Nanobody variants against the riboflavin biosynthesis protein RibD C-terminal domain protein

Target, riboflavin biosynthesis protein RibD C-terminal domain protein: MRKLIYGINVSLDGCCDHTKFSGGDDIHDYFRELMLDVDLIIYGRKTYELMVPFWPQVAHAQSMNKSANAFASTFASIKRLLVSRTINQIDDEYTTLIKDNLQEEILKLKQQPGKSISTGGIELPARLIELGLVDEFHILVHPVIVGEGRRLFTEMHLPENLGLNLTATKTLPSGCIALRYEKA

Starting nanobody, numbered sequentially along the chain: AVQLQASGGGFVQPGGSLRLSCAASGFTISIYIIGWFRQAPGKEREFVSYISGSGSVTYYEDSVKGRFTISRDNSKNTVYLQMNSLRAEDTATYYCAAGYFPFDGGLSFQYWGQGTQVTVSS

Co-folded model of the target and the binder:
């Protein structure tokens, strides 16, 4: 079965508020390497609107530095699923819309041949974790304590603890630590 | 040369309004996220609001929700921050910046403007 992987940035104290971090070359390189084994990305509306207008344009224009351009090219090459009940049409030929039956649709995709499927954001991955559909967790821990804001993994209901096995770690030049966990 | 210029600051009484402008020259802002930040004397710079390149996604810090409205006019290469119901605690230097969303979580702002002063006092 294809794996569904979740990549996310977090502070040392568990904050996942996107206004509290900044990107950099090593973060672009890390997530690009993750995406090399991905052929499908699943987003909710907010994440889609933040990523998809920008990165394909960067890939076309090669308008940023080497690391960012490489990330953009990799991102732009991957097909996308948009999960939304409110959007009725998509102008992007690389994007397919899913309005309902999320669990059924994801299970069908996991049964097909292919590379890994990735997801991002906060709300959609929380639903996928609750459904038991996320196989791998790729947590990039930033060397910052925020002390406030939205915390990762707190907006979900788990009837029991979800056990994880650590399968890899990596330090980045920025001082970030990448943690890879699998479902136990 | 890439430049952002924040303008429209001034002196206003509590309850008043101001509209800040962030105008870009040397590049087109239509794909960038534009953010507003502020810094009061002796405090850390804090995030205020952002707007996506298309304008379809906006974000506001809790302290300004319902009072501030961010908008953009890509034909004028400009982003606006409409500030209503101003309070003394809104007194700060306001900065705009152009950035992007590198991966789920963590905005990155690469181009910064000079600030404009907002003073709210009776």
């Amino acid at each position: 079965m294809r794996k569904l992987i979740y990549g996310i940035n977090v502070s040392l104290d568990g904050c996942c508020d996107h206004t509290k971090f900044s990107g950099g070359d090593d973060i672009h390189d890390y997530f690009r390497e993750l995406m090399l084994d991905v052929d499908l990305i699943i987003y909710g509306r907010k994440t889609y609107e933040l990523m998809v207008p920008f990165w394909p344009q960067v890939a076309h224009a090669q308008s940023m530095n080497k690391s960012a351009n490489a990330f953009a090219s990799t991102f732009a090459s991957i097909k996308r699923l948009l999960v939304s009940r409110t959007i009725n049409q998509i102008d992007d030929e690389y994007t397919t819309l899913i309005k309902d039956n999320l669990q059924e649709e994801i299970l069908k995709l996991k049964q097909q041949p292919g590379k890994s499927i990735s997801t991002g954001g906060i709300e959609l991955p929380a639903r996928l974790i609750e459904l038991g559909l996320v196989d791998e967790f790729h947590i990039l821990v930033h060397p910052v304590i925020v002390g406030e804001g939205r915390r990762l993994f707190t907006e979900m209901h788990l009837p029991e603890n979800l056990g994880l096995n650590l399968t890899a770690t990596k330090t980045l030049p920025s001082g970030c630590i990448a943690l890879r966990y699998e479902k136990a | 040369a890439v430049q952002l210029q924040a303008s429209g600051g001034g002196f206003v009484q509590p309850g008043g309004s101001l509209r800040l402008s962030c105008a870009a020259s040397g590049f087109t802002i239509s794909i960038y996220i534009i953010g507003w930040f502020r810094q009061a004397p002796g405090k850390e710079r804090e995030f205020v609001s952002y707007i996506s390149g298309s304008g379809s996604v906006t974000y506001y810090e809790d302290s300004v929700k319902g009072r501030f409205t961010i908008s953009r006019d890509n034909s004028k290469n400009t982003v606006y921050l409409q500030m209503n119901s101003l309070r003394a605690e809104d007194t700060a230097t306001y900065y705009c910046a152009a950035g992007y969303f590198p991966f789920d979580g963590g905005l990155s702002f690469q181009y910064w403007g000079q600030g404009t002063q907002v003073t709210v006092s009776s």

All structures and binding outcomes here are computed predictions, not measurements.

Once the Y100V+G106L variant is adopted, the binder is predicted to bind far more loosely than the starting baseline. In the baseline's CDR3, Y100 lies against target F54, W55 and M64, and G106 shares a backbone hydrogen bond with target H18. The variant has no reliable placement. Losing the ring or crowding the glycine site could be responsible, and neither mutation is kept.

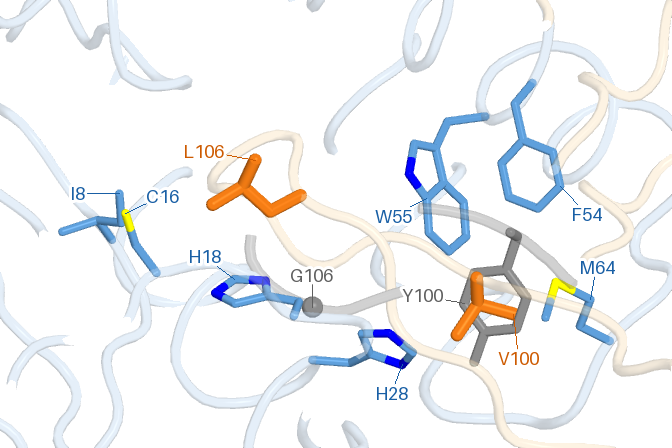
Y100V+G106L near target H18, F54, W55 and M64, with old side chains in gray, new ones in orange and target residues in blue. The close-ups each come from a single predicted structure, whose polar contacts are dashed; a bond that most other predictions lack is treated as absent in the text.

Were the binder to take on S52F, the expected result would be a large loss of binding. S52 in CDR2 only grazes target L50, and the phenylalanine variant cannot be placed with confidence. There is probably too little room for a ring, so serine stays.

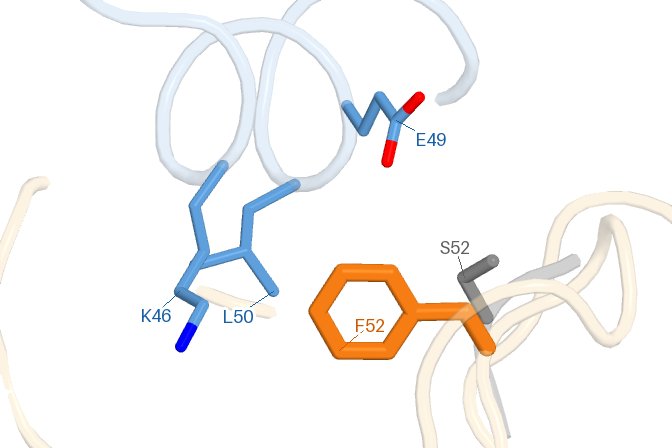
S52F with target K46, E49 and L50.

If the binder undergoes Y59N, its complex with the target is predicted to form about as readily. Y59 in CDR2 rests on target T19, which asparagine hardly reaches, while binder D104 gains a backbone hydrogen bond with target N9. The tyrosine contact appears dispensable, but the baseline is unchanged.

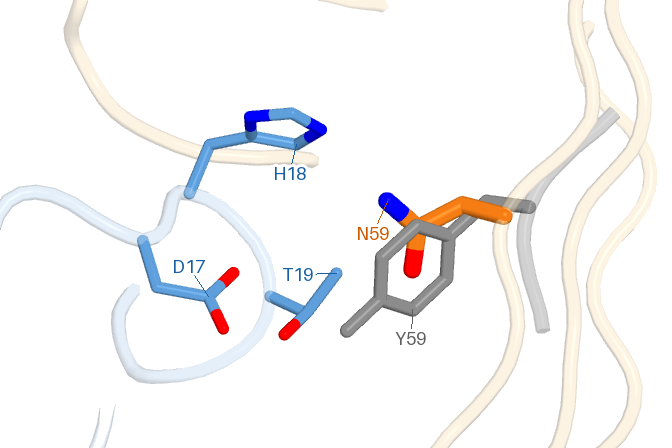
Y59N with target D17, H18 and T19.

Following Y32G+S108P, the binder is predicted to bind far more weakly. Y32 in CDR1 leans on target F54, whereas S108 in CDR3 has no consistent contact. The variant's position on the target is uncertain. Glycine removes a ring and proline may distort CDR3, but their effects cannot be separated. Both are dropped.

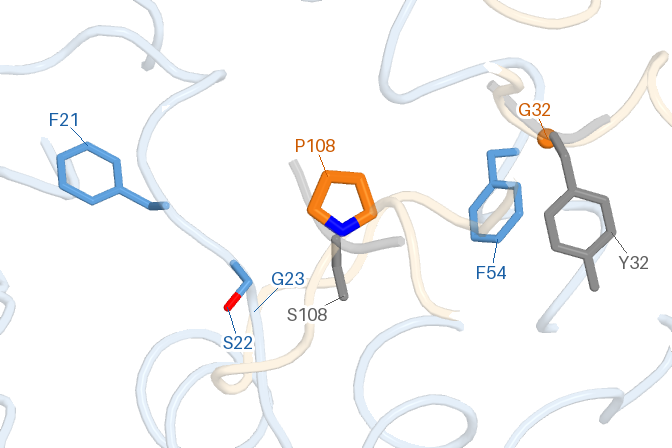
Y32G+S108P laid onto the baseline's pose, with target F21, S22, G23 and F54.

With P102M+D104E adopted, the binder is predicted to bind far more tightly. In CDR3, P102 only brushes target G23, H28, W55 and F71, while methionine settles against S22 and G23. D104 hydrogen-bonds to target N9 and G121. Glutamate still holds N9 through its backbone and adds packing against target G7, I8 and F31. Binder F103 also gains target M35 and F75. The longer side chains seem to fill this region better, although neither can be credited alone. This variant becomes the baseline.

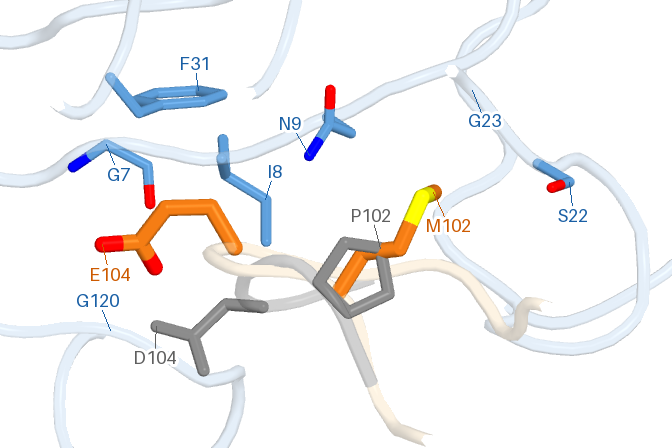
P102M+D104E with target G7, I8, N9, S22, G23 and F31.

Were the binder to take on G105L, the predicted result would be a loss of binding. G105 in CDR3 hydrogen-bonds through its backbone to target N9. Leucine instead presses against target G23, I27 and H28, and binder M102 shifts from target S22 and G23 to H28 and F71. The added bulk seems to displace its neighbor, and glycine is retained.

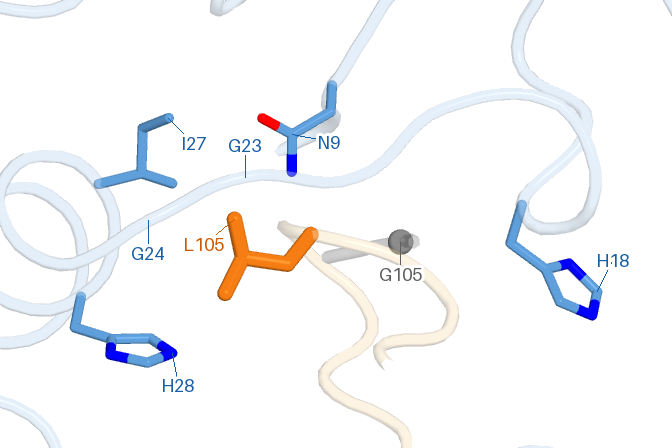
G105L with target N9, G23, I27 and H28.

If the binder undergoes G106S+L107K, the complex is expected to form far less readily. In CDR3, serine turns a glancing contact with target F21 into packing. Lysine forms a salt bridge with target D17 and still meets T19, but loses leucine's packing and backbone hydrogen bond with H18. Binder E61 also approaches the like-charged target E148, and binder M102 and F103 lose some packing. The salt bridge apparently cannot offset these costs, so the baseline stands.

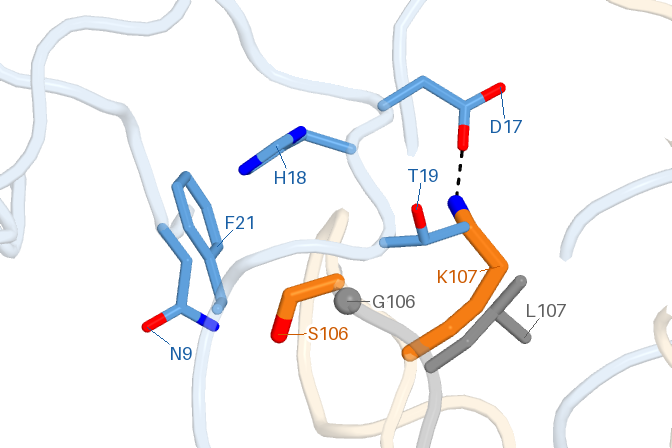
G106S+L107K with target D17, H18, T19 and F21.

Following Y32V+L107Q, modelled binding is far weaker. Valine in CDR1 still touches target F54. Glutamine in CDR3 preserves the backbone bond with target H18 but gives up leucine's packing against H18 and T19, and binder I31, M102 and F103 also lose contacts. Reduced nonpolar surface at either mutated site may be the cause. Neither mutation carries forward.

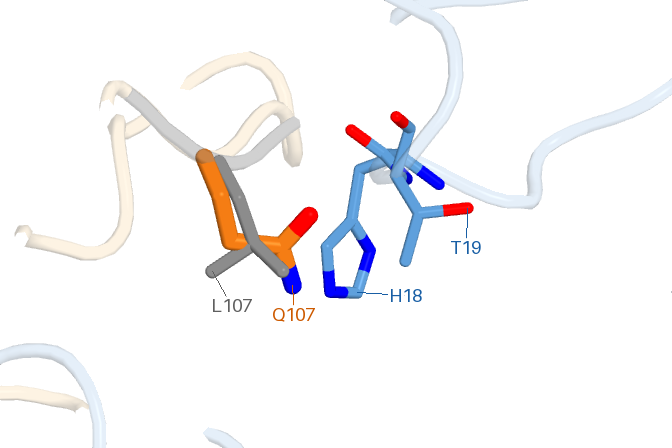
L107Q with target H18 and T19.

Once Y50Q+Y100M is introduced, the binder is expected to bind far more loosely. In the baseline, Y50 in CDR2 meets target T19, and Y100 in CDR3 spans target F54, W55 and M64. No trustworthy arrangement emerges for the variant. Flexible chains may be poor substitutes for one or both rings, and both tyrosines remain.

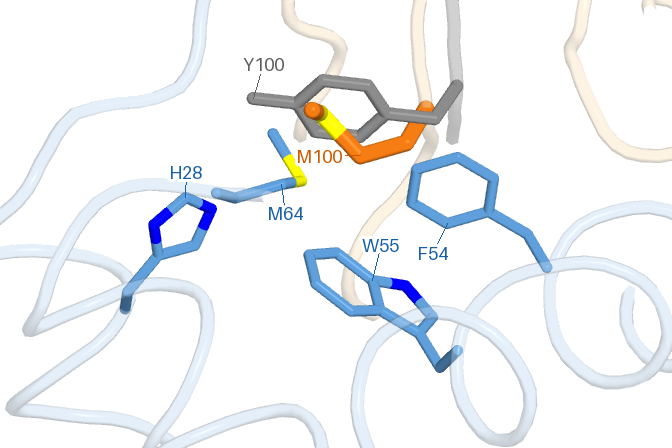
Y100M with target H28, F54, W55 and M64.

Were the binder to take on G53A+L107I, the computed result would be an improvement in binding. G53 in CDR2 has no stable contact, whereas alanine's methyl group reaches target P53. Isoleucine in CDR3 keeps the backbone bond and packing with target H18, though not the contact with T19. Binder Y59 gains a hydrogen bond to target D17. Adding a small nonpolar contact while holding H18 plausibly helps, and the pair enters the baseline together.

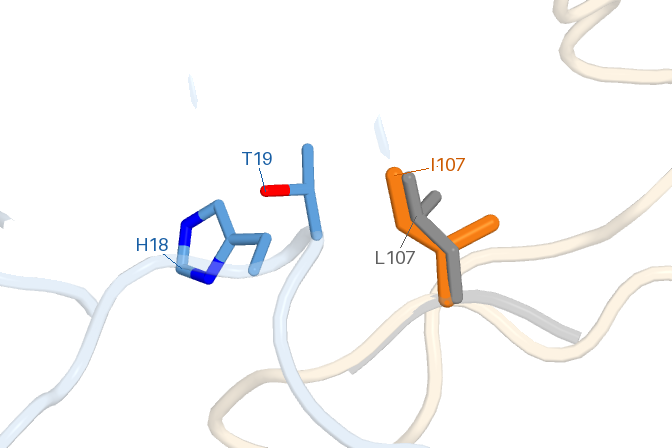
L107I with target H18 and T19.

If the binder undergoes I29F, its complex is predicted to form more readily. Neither residue at this CDR1 position makes a lasting contact with the target, so the contacts do not explain the gain. Phenylalanine might support the loop from within the nanobody. The mutation joins the baseline.

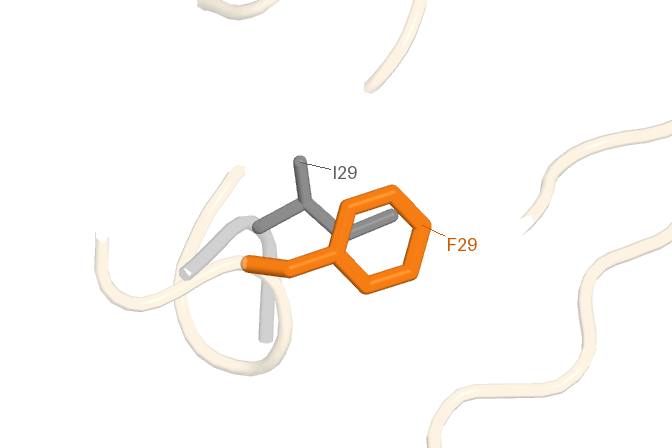
I29F, with no target residue close enough to be drawn.

Following Q110V, the binder is predicted to bind about as strongly as before. This CDR3 position has no regular contact with the target as either glutamine or valine. Binder E104 loses its hydrogen bond to the backbone of target G121, seemingly at little cost. The baseline keeps Q110.

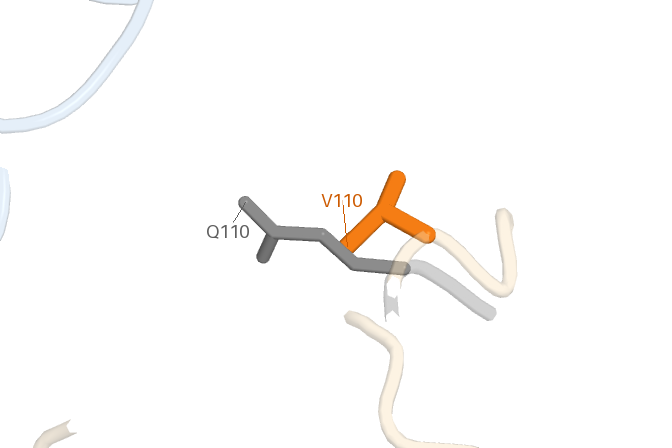
Q110V, with no target residue near enough to appear.

With I33W+S56K in place, the binder is predicted to bind far more loosely. Tryptophan in CDR1 contacts target L50, as isoleucine does. S56 in CDR2 hydrogen-bonds to target E49 and, through its backbone, to R45. Lysine keeps neither bond, despite a charge that could pair with E49. Binder I31 and A53 also lose target P53, and binder Y59 loses target T19. Lost bonds, added bulk or both may be responsible, and the pair is discarded.

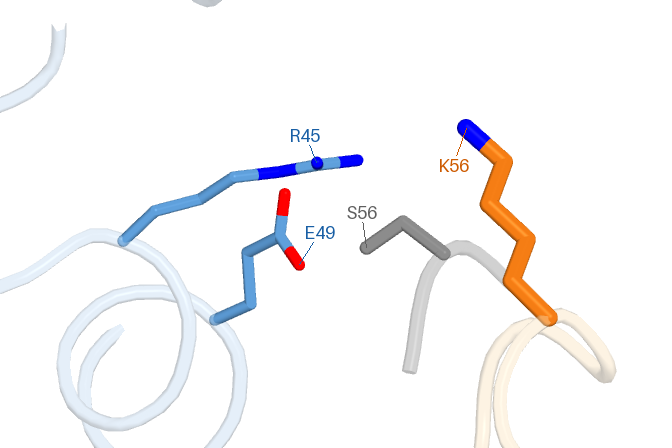
S56K with target R45 and E49.

Were the binder to take on Y100F+M102P, the predicted result would be a large loss of binding. In CDR3, phenylalanine retains tyrosine's contacts with target F54, W55 and M64, while proline touches target H28 instead of S22 and G23. Binder F103 loses target M35, and binder E104 loses target G7 and F31. This suggests that proline reshapes the loop, though the missing hydroxyl could also matter. The baseline holds.

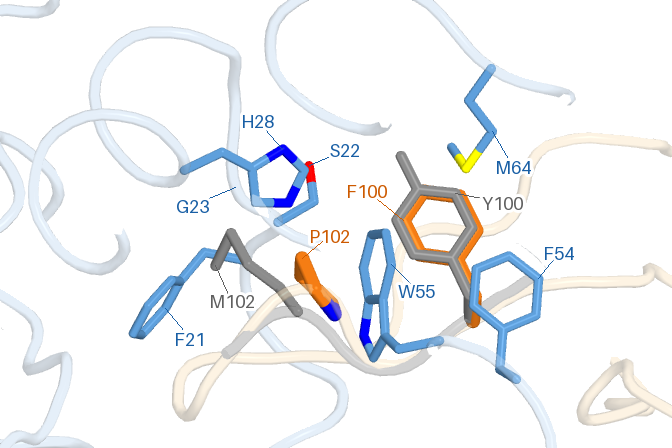
Y100F+M102P with target S22, G23, H28, F54, W55 and M64.

If the binder undergoes I31R+M102T, the complex is expected to form less readily. I31 in CDR1 covers target P53, F54 and Q57, of which arginine keeps only Q57. Threonine in CDR3 reaches target G23 but not S22. Binder Y50 gains contacts with target H18 and L50, apparently too little to repay the lost packing. Neither mutation is kept.

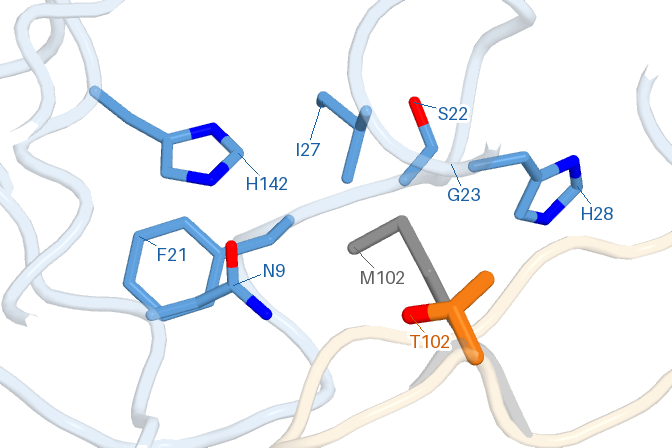
M102T with target F21, S22, G23 and H28.

The best design carries I29F+G53A+P102M+D104E+L107I. Its interface is confidently modelled, and it is predicted to bind far more strongly than the start.

Final sequence: AVQLQASGGGFVQPGGSLRLSCAASGFTFSIYIIGWFRQAPGKEREFVSYISASGSVTYYEDSVKGRFTISRDNSKNTVYLQMNSLRAEDTATYYCAAGYFMFEGGISFQYWGQGTQVTVSS

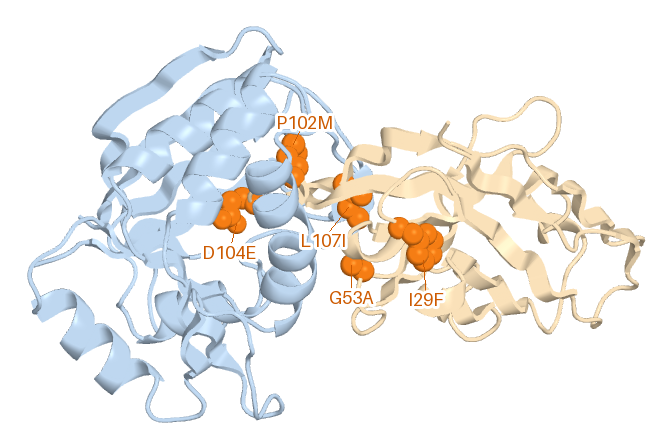
The whole final complex, with the target in pale blue, the binder in pale orange and side chains that differ from the start as orange spheres.

The predictions favor a CDR3 that combines close packing with backbone hydrogen bonds. Binder Y100 sets a ring against target F54, W55 and M64. Binder F101 and F103, neither of them varied, cover a largely hydrophobic surface that includes target F31, M35, L50, M51 and F71. The longer pair M102 and E104 is favored for reaching target S22 and G23 and the strand from G7 to N9. Binder position 107 does best with a branched nonpolar side chain against target H18, preceded by glycines at 105 and 106.

In CDR1, the predictions favor nonpolar or aromatic residues at 31 to 33 against target L50, P53 and F54, plus phenylalanine at 29, away from the target. In CDR2 they favor small residues: S52, A53 against target P53, and S54 and S56 bonded to target E49. Binder positions 59 and 110 tolerate the substitutions tried. The predictions argue against bulk at 52 or 105. With less certainty, because the mutations come in pairs, they also argue against proline or threonine at 102, polar residues at 107, long cationic side chains at 31 or 56, and removing the rings at 32 or 100.